Scientist: The target is the uncharacterized protein MJ0308 from Methanocaldococcus jannaschii, with this sequence: MDVNEIRENAKKLMELMMLDKPFVAVKLAKSKEEIPEGYETLDEEKRHCEMIQMARLERKKLYATVDKHLCKGGAYAMGVFRNPPEPLATGKLYVKLGNFKDEEAAKKTVDAIPKVEEEIYATVYAPLDETDFIPDSIVFIGEPLYALRLVQAILYHKGGRFQADFSGIQSLCADAVAAVYTRKAPNMTLGCNGSRKYAGIKPEEVVVAFPPEKLKDIVEAIEHFRQVWTCGH

The starting design is a 70-residue minibinder: GLTEEEYAAFLEAVEENRAEAEEEGNSKVLSDEEMAEAAEYFELMLKHIGLDLEDAQKALKSVYRDLVNQ

Predicted starting complex, target first:
Amino acid sequence: MDVNEIRENAKKLMELMMLDKPFVAVKLAKSKEEIPEGYETLDEEKRHCEMIQMARLERKKLYATVDKHLCKGGAYAMGVFRNPPEPLATGKLYVKLGNFKDEEAAKKTVDAIPKVEEEIYATVYAPLDETDFIPDSIVFIGEPLYALRLVQAILYHKGGRFQADFSGIQSLCADAVAAVYTRKAPNMTLGCNGSRKYAGIKPEEVVVAFPPEKLKDIVEAIEHFRQVWTCGH
Amino acid sequence: GLTEEEYAAFLEAVEENRAEAEEEGNSKVLSDEEMAEAAEYFELMLKHIGLDLEDAQKALKSVYRDLVNQ
Repeated sequence: MDVNEIRENAKKLMELMMLDKPFVAVKLAKSKEEIPEGYETLDEEKRHCEMIQMARLERKKLYATVDKHLCKGGAYAMGVFRNPPEPLATGKLYVKLGNFKDEEAAKKTVDAIPKVEEEIYATVYAPLDETDFIPDSIVFIGEPLYALRLVQAILYHKGGRFQADFSGIQSLCADAVAAVYTRKAPNMTLGCNGSRKYAGIKPEEVVVAFPPEKLKDIVEAIEHFRQVWTCGH
Repeated sequence: GLTEEEYAAFLEAVEENRAEAEEEGNSKVLSDEEMAEAAEYFELMLKHIGLDLEDAQKALKSVYRDLVNQ
């Protein structure tokens, strides 16, 4: 699927779901050459989750190298930051912060965080319906009813059960981007304290992310649901 | 390392936690080693998990209480 097909499907999906905010296209650029022409970076550091909301809420098109990532834990999960200090890498920081009873619990959680193992030059962001790149992950933020419809659409062709993998630590970075990129599979997350407080994910919102390869099938499923579920479901 | 402003905010938070702990009956004062450890975690909060300064000050309570309690 090329960029034009992605834009067309994104517009159709937004229309079918009656959404007033876009999905967000995220790319893990391996070099400067993979950054689309005309994309700007920030004057100051911001969190990955803030940059997602800039694309979603302000329709910004931007990129961020490691020096623009305020949350190095998120940058580490996405392969942009490579050398976390020992308390972050082991989870000891989270024990000191009170998130876990002991180091064993914290380490089990941190070791399980999805991580991009290859070196990533920058994260790239755009509203999906205006993207100039093929994303590595498509991120939805919205109310649970819409998340439910996306989950049903993801399962429409092959069935099964939706697998969600999250811990409340490293959410929009690890759960919505790194997991989707490394596993080539959808995921769902509830955010983390930082993404809700600093990026403004509302109490009534949740996050679903999926690889670009799923976009066309999701649109087909949602279109079908609209035709057969006419009673407001 | 911490900037002068960040270190001042760190010391402010330490003193607030010391005063609170004293009101609760714990008059322990952090050793130089415990202070260095607390400052290291304060830096990690700001520069690696990206808390803003006010939130890092609030989060220091958990680190402080861990250091003064068993």

How does it sit on the target?

Colleague: Every structure and binding outcome here is computed rather than measured. The binder uses its second and third helices and the loop between them. Its Y41, L44, M45 and I49 cover a hydrophobic patch formed by target P85, P87, L93 and L97, while H48 makes backbone hydrogen bonds with target K72 and G73. In the loop, the backbones of G50 and D52 bond to target R47 and Y198, respectively. Binder E37 and D66 form salt bridges with target K96, as D55 does with K197.

Scientist: Is Y41Q+G50F a neutral change as far as binding goes?

Colleague: No, it is predicted to be severely detrimental, and no reliable pose emerges. Glutamine removes a ring that lies against target P87, L93 and K96, while phenylalanine adds bulk to the loop beside target R47. Either could be responsible.

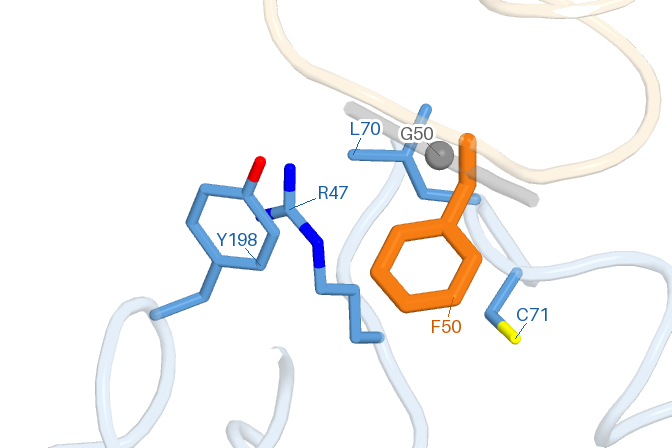
G50F near target R47, L70, C71 and Y198, with the old residue gray, the new one orange and target residues blue. Only one of the repeated predictions is pictured each time, with dashes for its possible hydrogen bonds; the description keeps to bonds found in a majority of the models.

Scientist: How does I49M+D52Y change affinity?

Colleague: Predicted affinity stays about level, so the starting design remains the incumbent, our best so far. Methionine extends the loop's contact from target L93 to Y94 and L97, and tyrosine keeps the backbone bond to Y198. Losses elsewhere, including binder E37's salt bridge, may offset that extra reach.

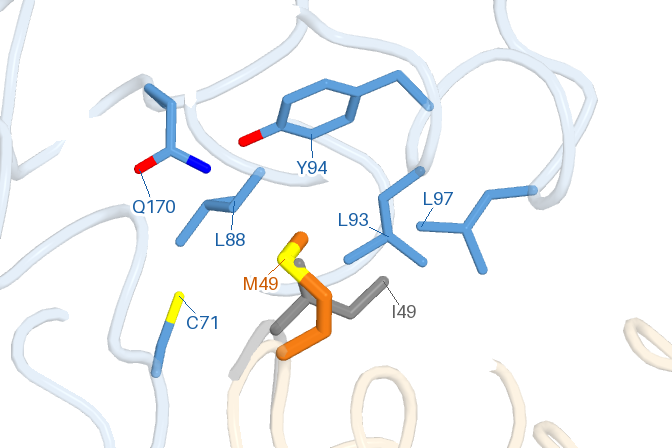
I49M with target C71, L88, L93, Y94, L97 and Q170.

Scientist: Would H48E make the binder better?

Colleague: Probably not; modelled binding looks unchanged. At this helix 2 position, glutamate loses touch with target F81 but retains the bonds to K72 and G73, which use the backbone and so can survive a side-chain replacement.

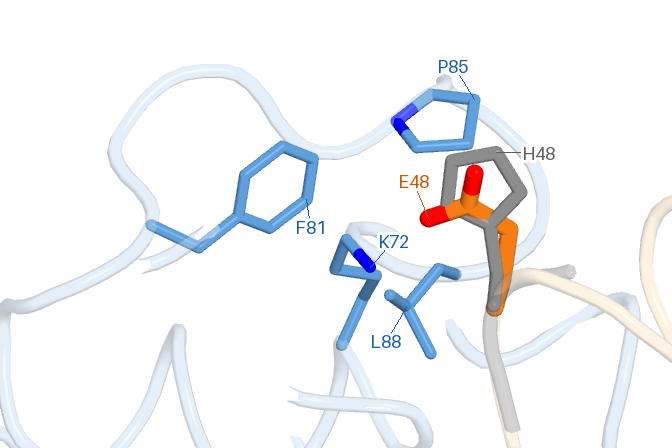
H48E beside target K72, F81, P85 and L88.

Scientist: Would one anticipate D52M+L67D binding less well than the incumbent?

Colleague: Yes, weaker binding is predicted. M52 still holds target Y198, and position 67 in helix 3 only grazes target K96 either way, but binder D66 loses its salt bridge. The replacements' effects can't be separated here.

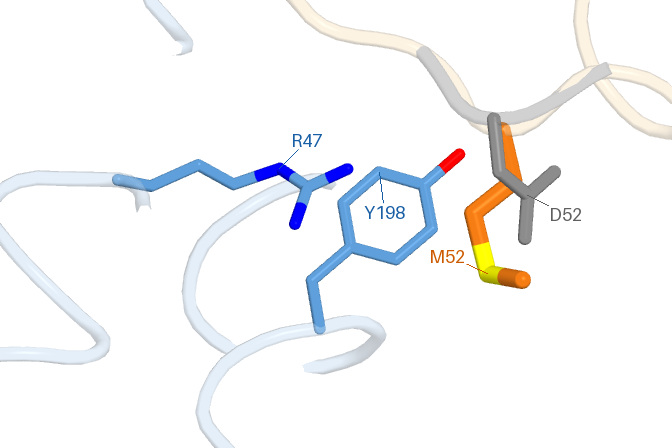
D52M with target R47 and Y198.

Scientist: Is L46I likely to strengthen binding?

Colleague: No, it is predicted to be neutral. Both side chains merely brush target L70 from helix 2, so this conservative replacement probably has little to alter.

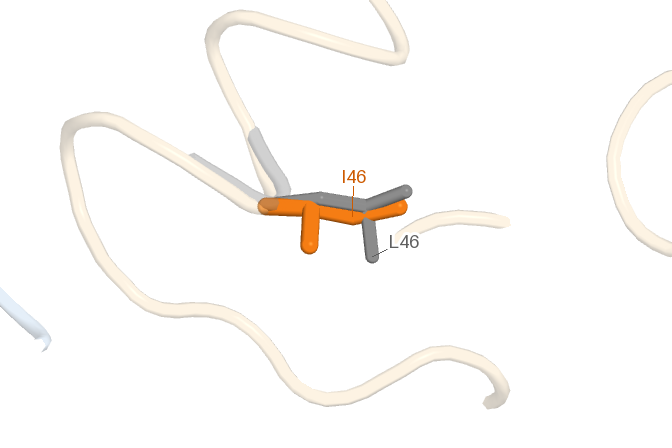
L46I, with no target residue close enough to draw.

Scientist: Characterise the effect of D52L on binding.

Colleague: Unfavourable: predicted binding suffers. Leucine preserves the backbone bond and contact with target Y198, so local contacts don't explain why. Aspartate's charge may suit nearby target R47, although the variant containing D52Y tolerates its removal.

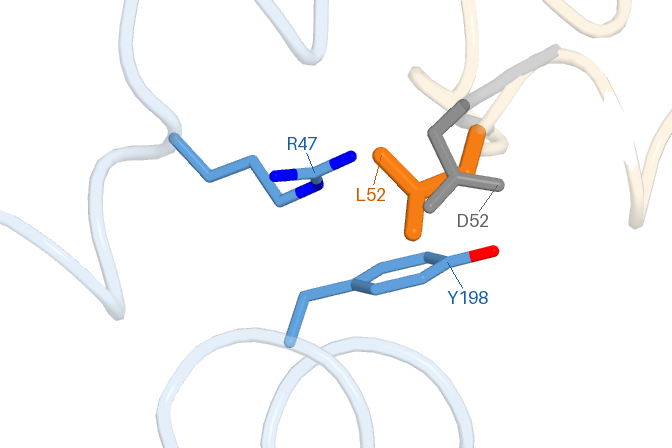
D52L near target R47 and Y198.

Scientist: Is G50I+L51W a neutral change?

Colleague: No, it is computed to be very harmful, leaving no trustworthy bound arrangement. In the incumbent, G50 bonds to target R47 and L51 rests against Y198. Enlarging both may keep the loop from settling there.

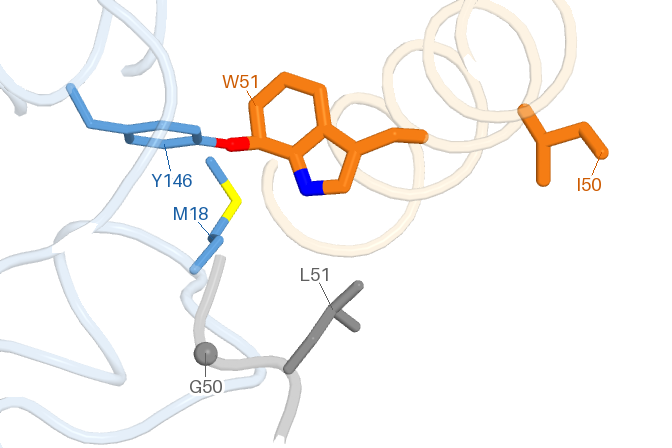
G50I+L51W, with the old binder laid onto the new pose and target M18 and Y146 drawn.

Scientist: What does Y41W+D66E do to affinity?

Colleague: It is expected to leave it much the same. Tryptophan covers target P87, L93 and K96 as tyrosine does. Glutamate in helix 3 lies less closely against K96 but keeps the salt bridge, so both preserve the essential chemistry.

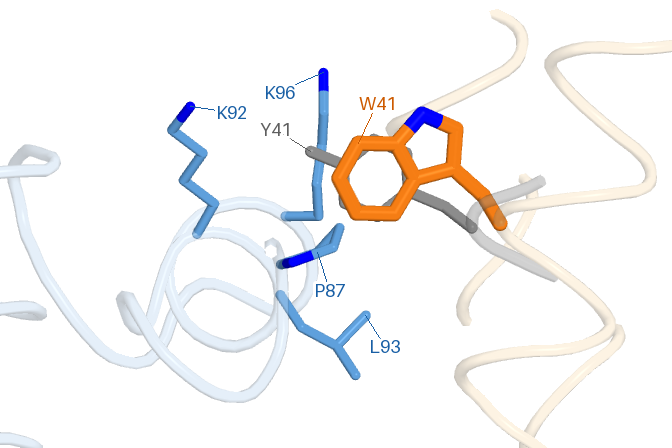
Y41W with target P87, K92, L93 and K96.

Scientist: Would S62R make the binder better?

Colleague: Probably, yes, though the predicted gain is slight. Serine in helix 3 touches target L97 and bonds to its backbone. Arginine instead lies along K96 and G98, while binder I49 picks up L97. The longer side chain may cover this edge better. S62R is carried forward.

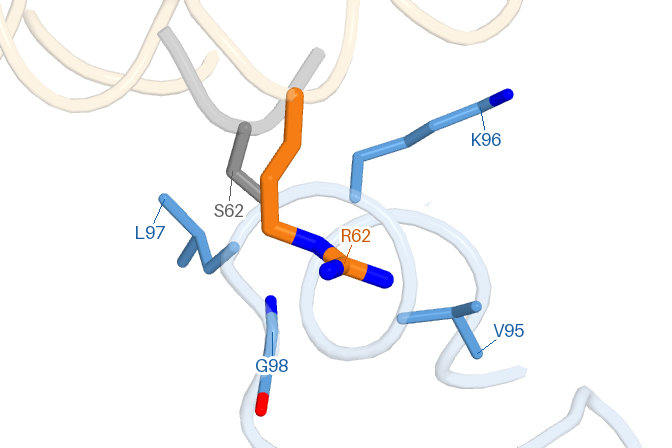
S62R beside target V95, K96, L97 and G98.

Scientist: Should we expect E23A+I49M to bind less well than this new incumbent?

Colleague: No, comparable binding is predicted, and neither replacement is kept. Position 23, in helix 1, has no lasting contact with the target. Methionine adds target Y94, and binder R62 bonds to the backbone of V95, without evident benefit.

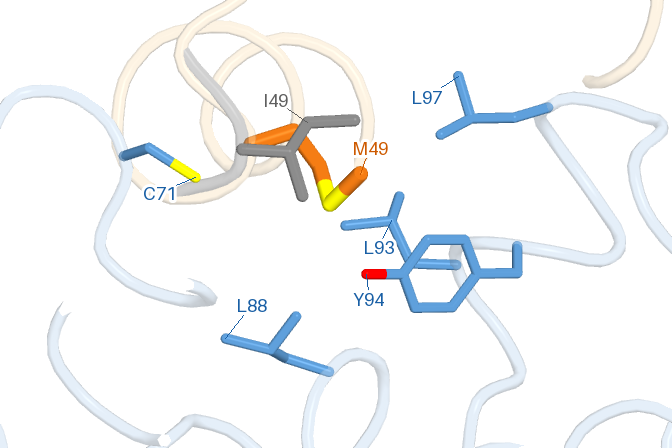
I49M among target C71, L88, L93, Y94 and L97.

Scientist: Is I49L likely to strengthen binding?

Colleague: No, the prediction is neutral. Leucine adds target Y94 to L93 and L97, but binder R62 loses contact with K96 and G98, so the changes may cancel.

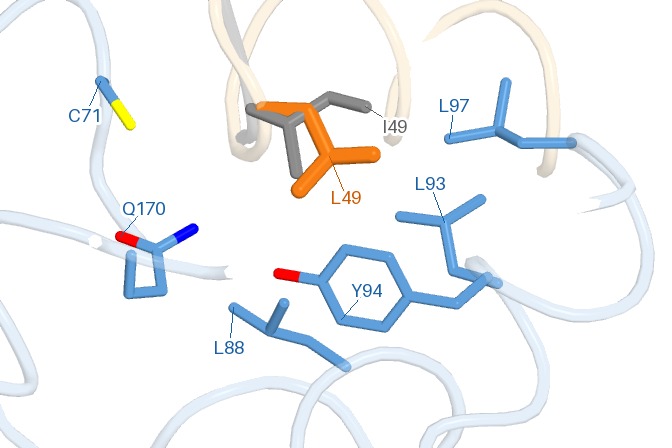
I49L with target C71, L88, L93, Y94, L97 and Q170.

Scientist: How would you characterise G50W+D52M?

Colleague: Strongly unfavourable in the prediction, with no dependable pose to inspect. Both original residues anchor the loop through backbone bonds, to target R47 and Y198. Losing glycine is again a suspect, though this pair can't isolate it.

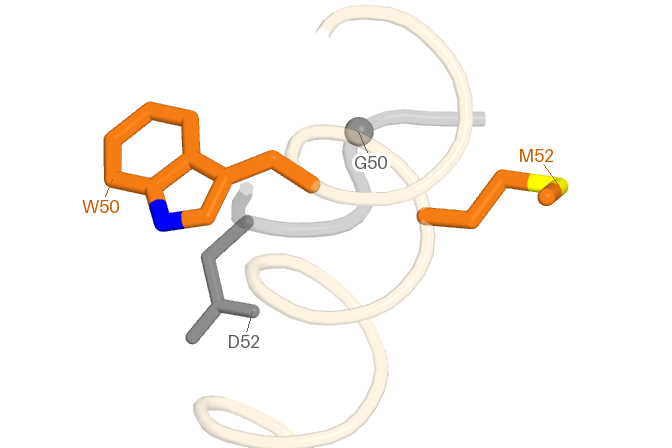
G50W+D52M, with the old binder laid onto the new pose and no target residue near enough to draw.

Scientist: Is G50W alone neutral?

Colleague: No, predicted binding is far worse. Tryptophan keeps the backbone bond and adds contacts with target R47, C71, N193, G194 and Y198, yet binder I49 leaves L97 and D55 sits less snugly against K197. I infer that the loop needs glycine's small size or backbone freedom. More contact need not mean a better fit.

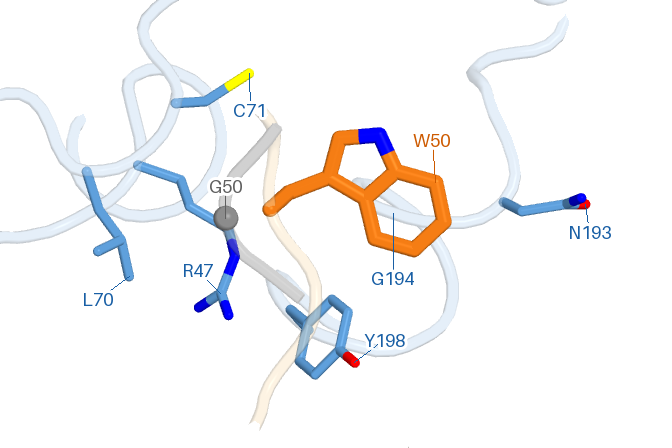
G50W among target R47, L70, C71, N193, G194 and Y198.

Scientist: How does Y41W+H48F change affinity?

Colleague: It raises predicted affinity, and both replacements join the incumbent. Where Y41 now touches target L93 and K96, tryptophan also reaches P87 and K92. Phenylalanine keeps histidine's backbone bonds and its contacts with target K72, F81 and P85, though not L88. Larger, less polar rings plausibly suit this patch, but neither replacement is tested alone.

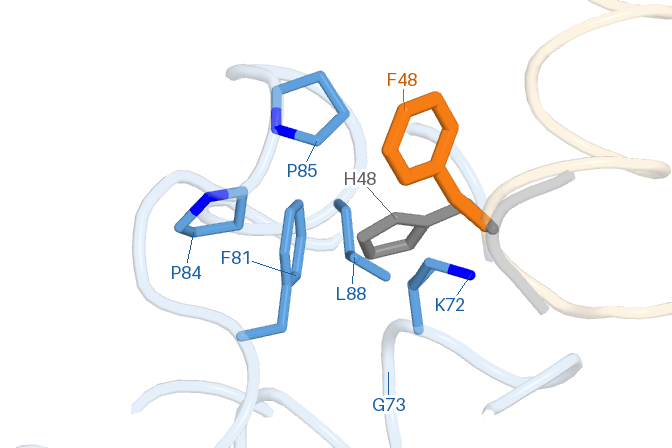
H48F with target K72, G73, F81, P84, P85 and L88.

Scientist: Would M45I improve the binder?

Colleague: Probably not; computed binding looks unchanged, so the incumbent stays. Isoleucine meets target L97 from helix 2 just as methionine does. Nearby, binder F48 gains target L88 while W41 loses K92.

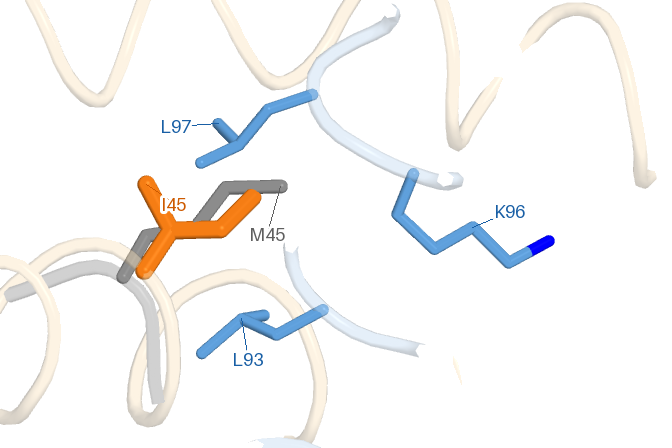
M45I near target L93, K96 and L97.

Scientist: Would one anticipate weaker binding from M45I+I49M?

Colleague: No, better binding is predicted, and both are kept. I45 stays against target L97, while M49 adds L88 to the incumbent's contacts with L93, Y94 and L97. Binder R62 gains bonds to the backbone of target F100 and K101, though F48 loses its bond to G73. Since M45I alone is neutral, I49M appears to make the difference here. The earlier variants containing it show no gain, so its flexible side chain may need these neighbours.

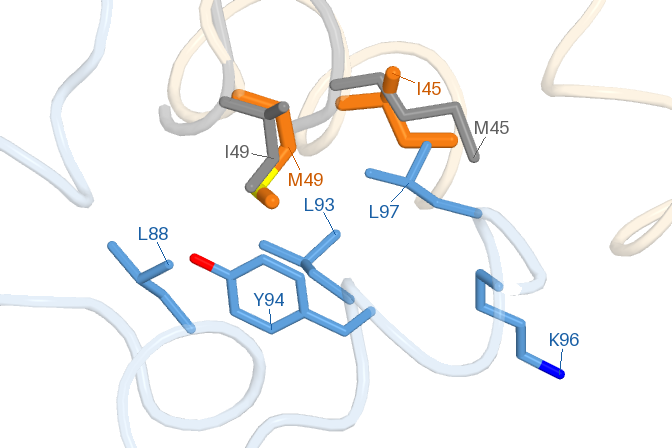
M45I+I49M with target L88, L93, Y94, K96 and L97.

Scientist: Which design is best overall?

Colleague: The one carrying Y41W+M45I+H48F+I49M+S62R. It is predicted to bind far better than the start, with a confidently modelled interface. Its sequence is: GLTEEEYAAFLEAVEENRAEAEEEGNSKVLSDEEMAEAAEWFELILKFMGLDLEDAQKALKRVYRDLVNQ

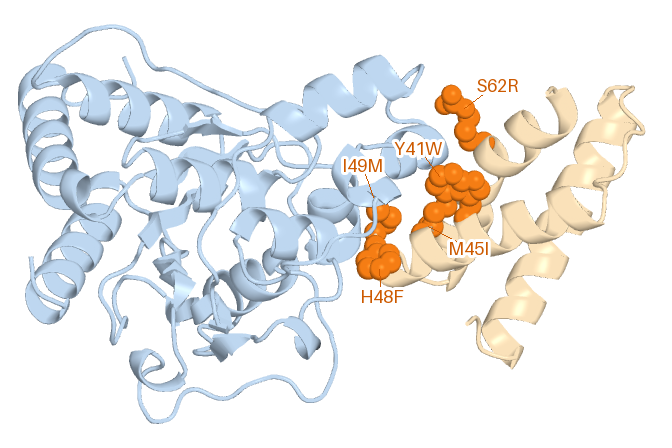
The whole final complex, with the target pale blue, the binder pale orange and side chains that differ from the start as orange spheres.

Scientist: So what does this target want from a binder?

Colleague: The predictions favor hydrophobic cover over target F81, P85, P87, L88, L93, Y94 and L97. On the binder, that means aromatic W41 and F48, aliphatic L44 and I45, and flexible M49, with the gains appearing in combinations. Around that patch, they favor a long arginine at 62 that reaches the target's backbone, and the best design retains acidic D55 and D66 opposite target K197 and K96.

In the binder's loop, they favor keeping G50 and D52, whose backbones meet target R47 and Y198. Aliphatic replacements at 52 look unfavourable. Above all, avoid bulk at 50: every variant that puts a large side chain there is predicted to bind far worse.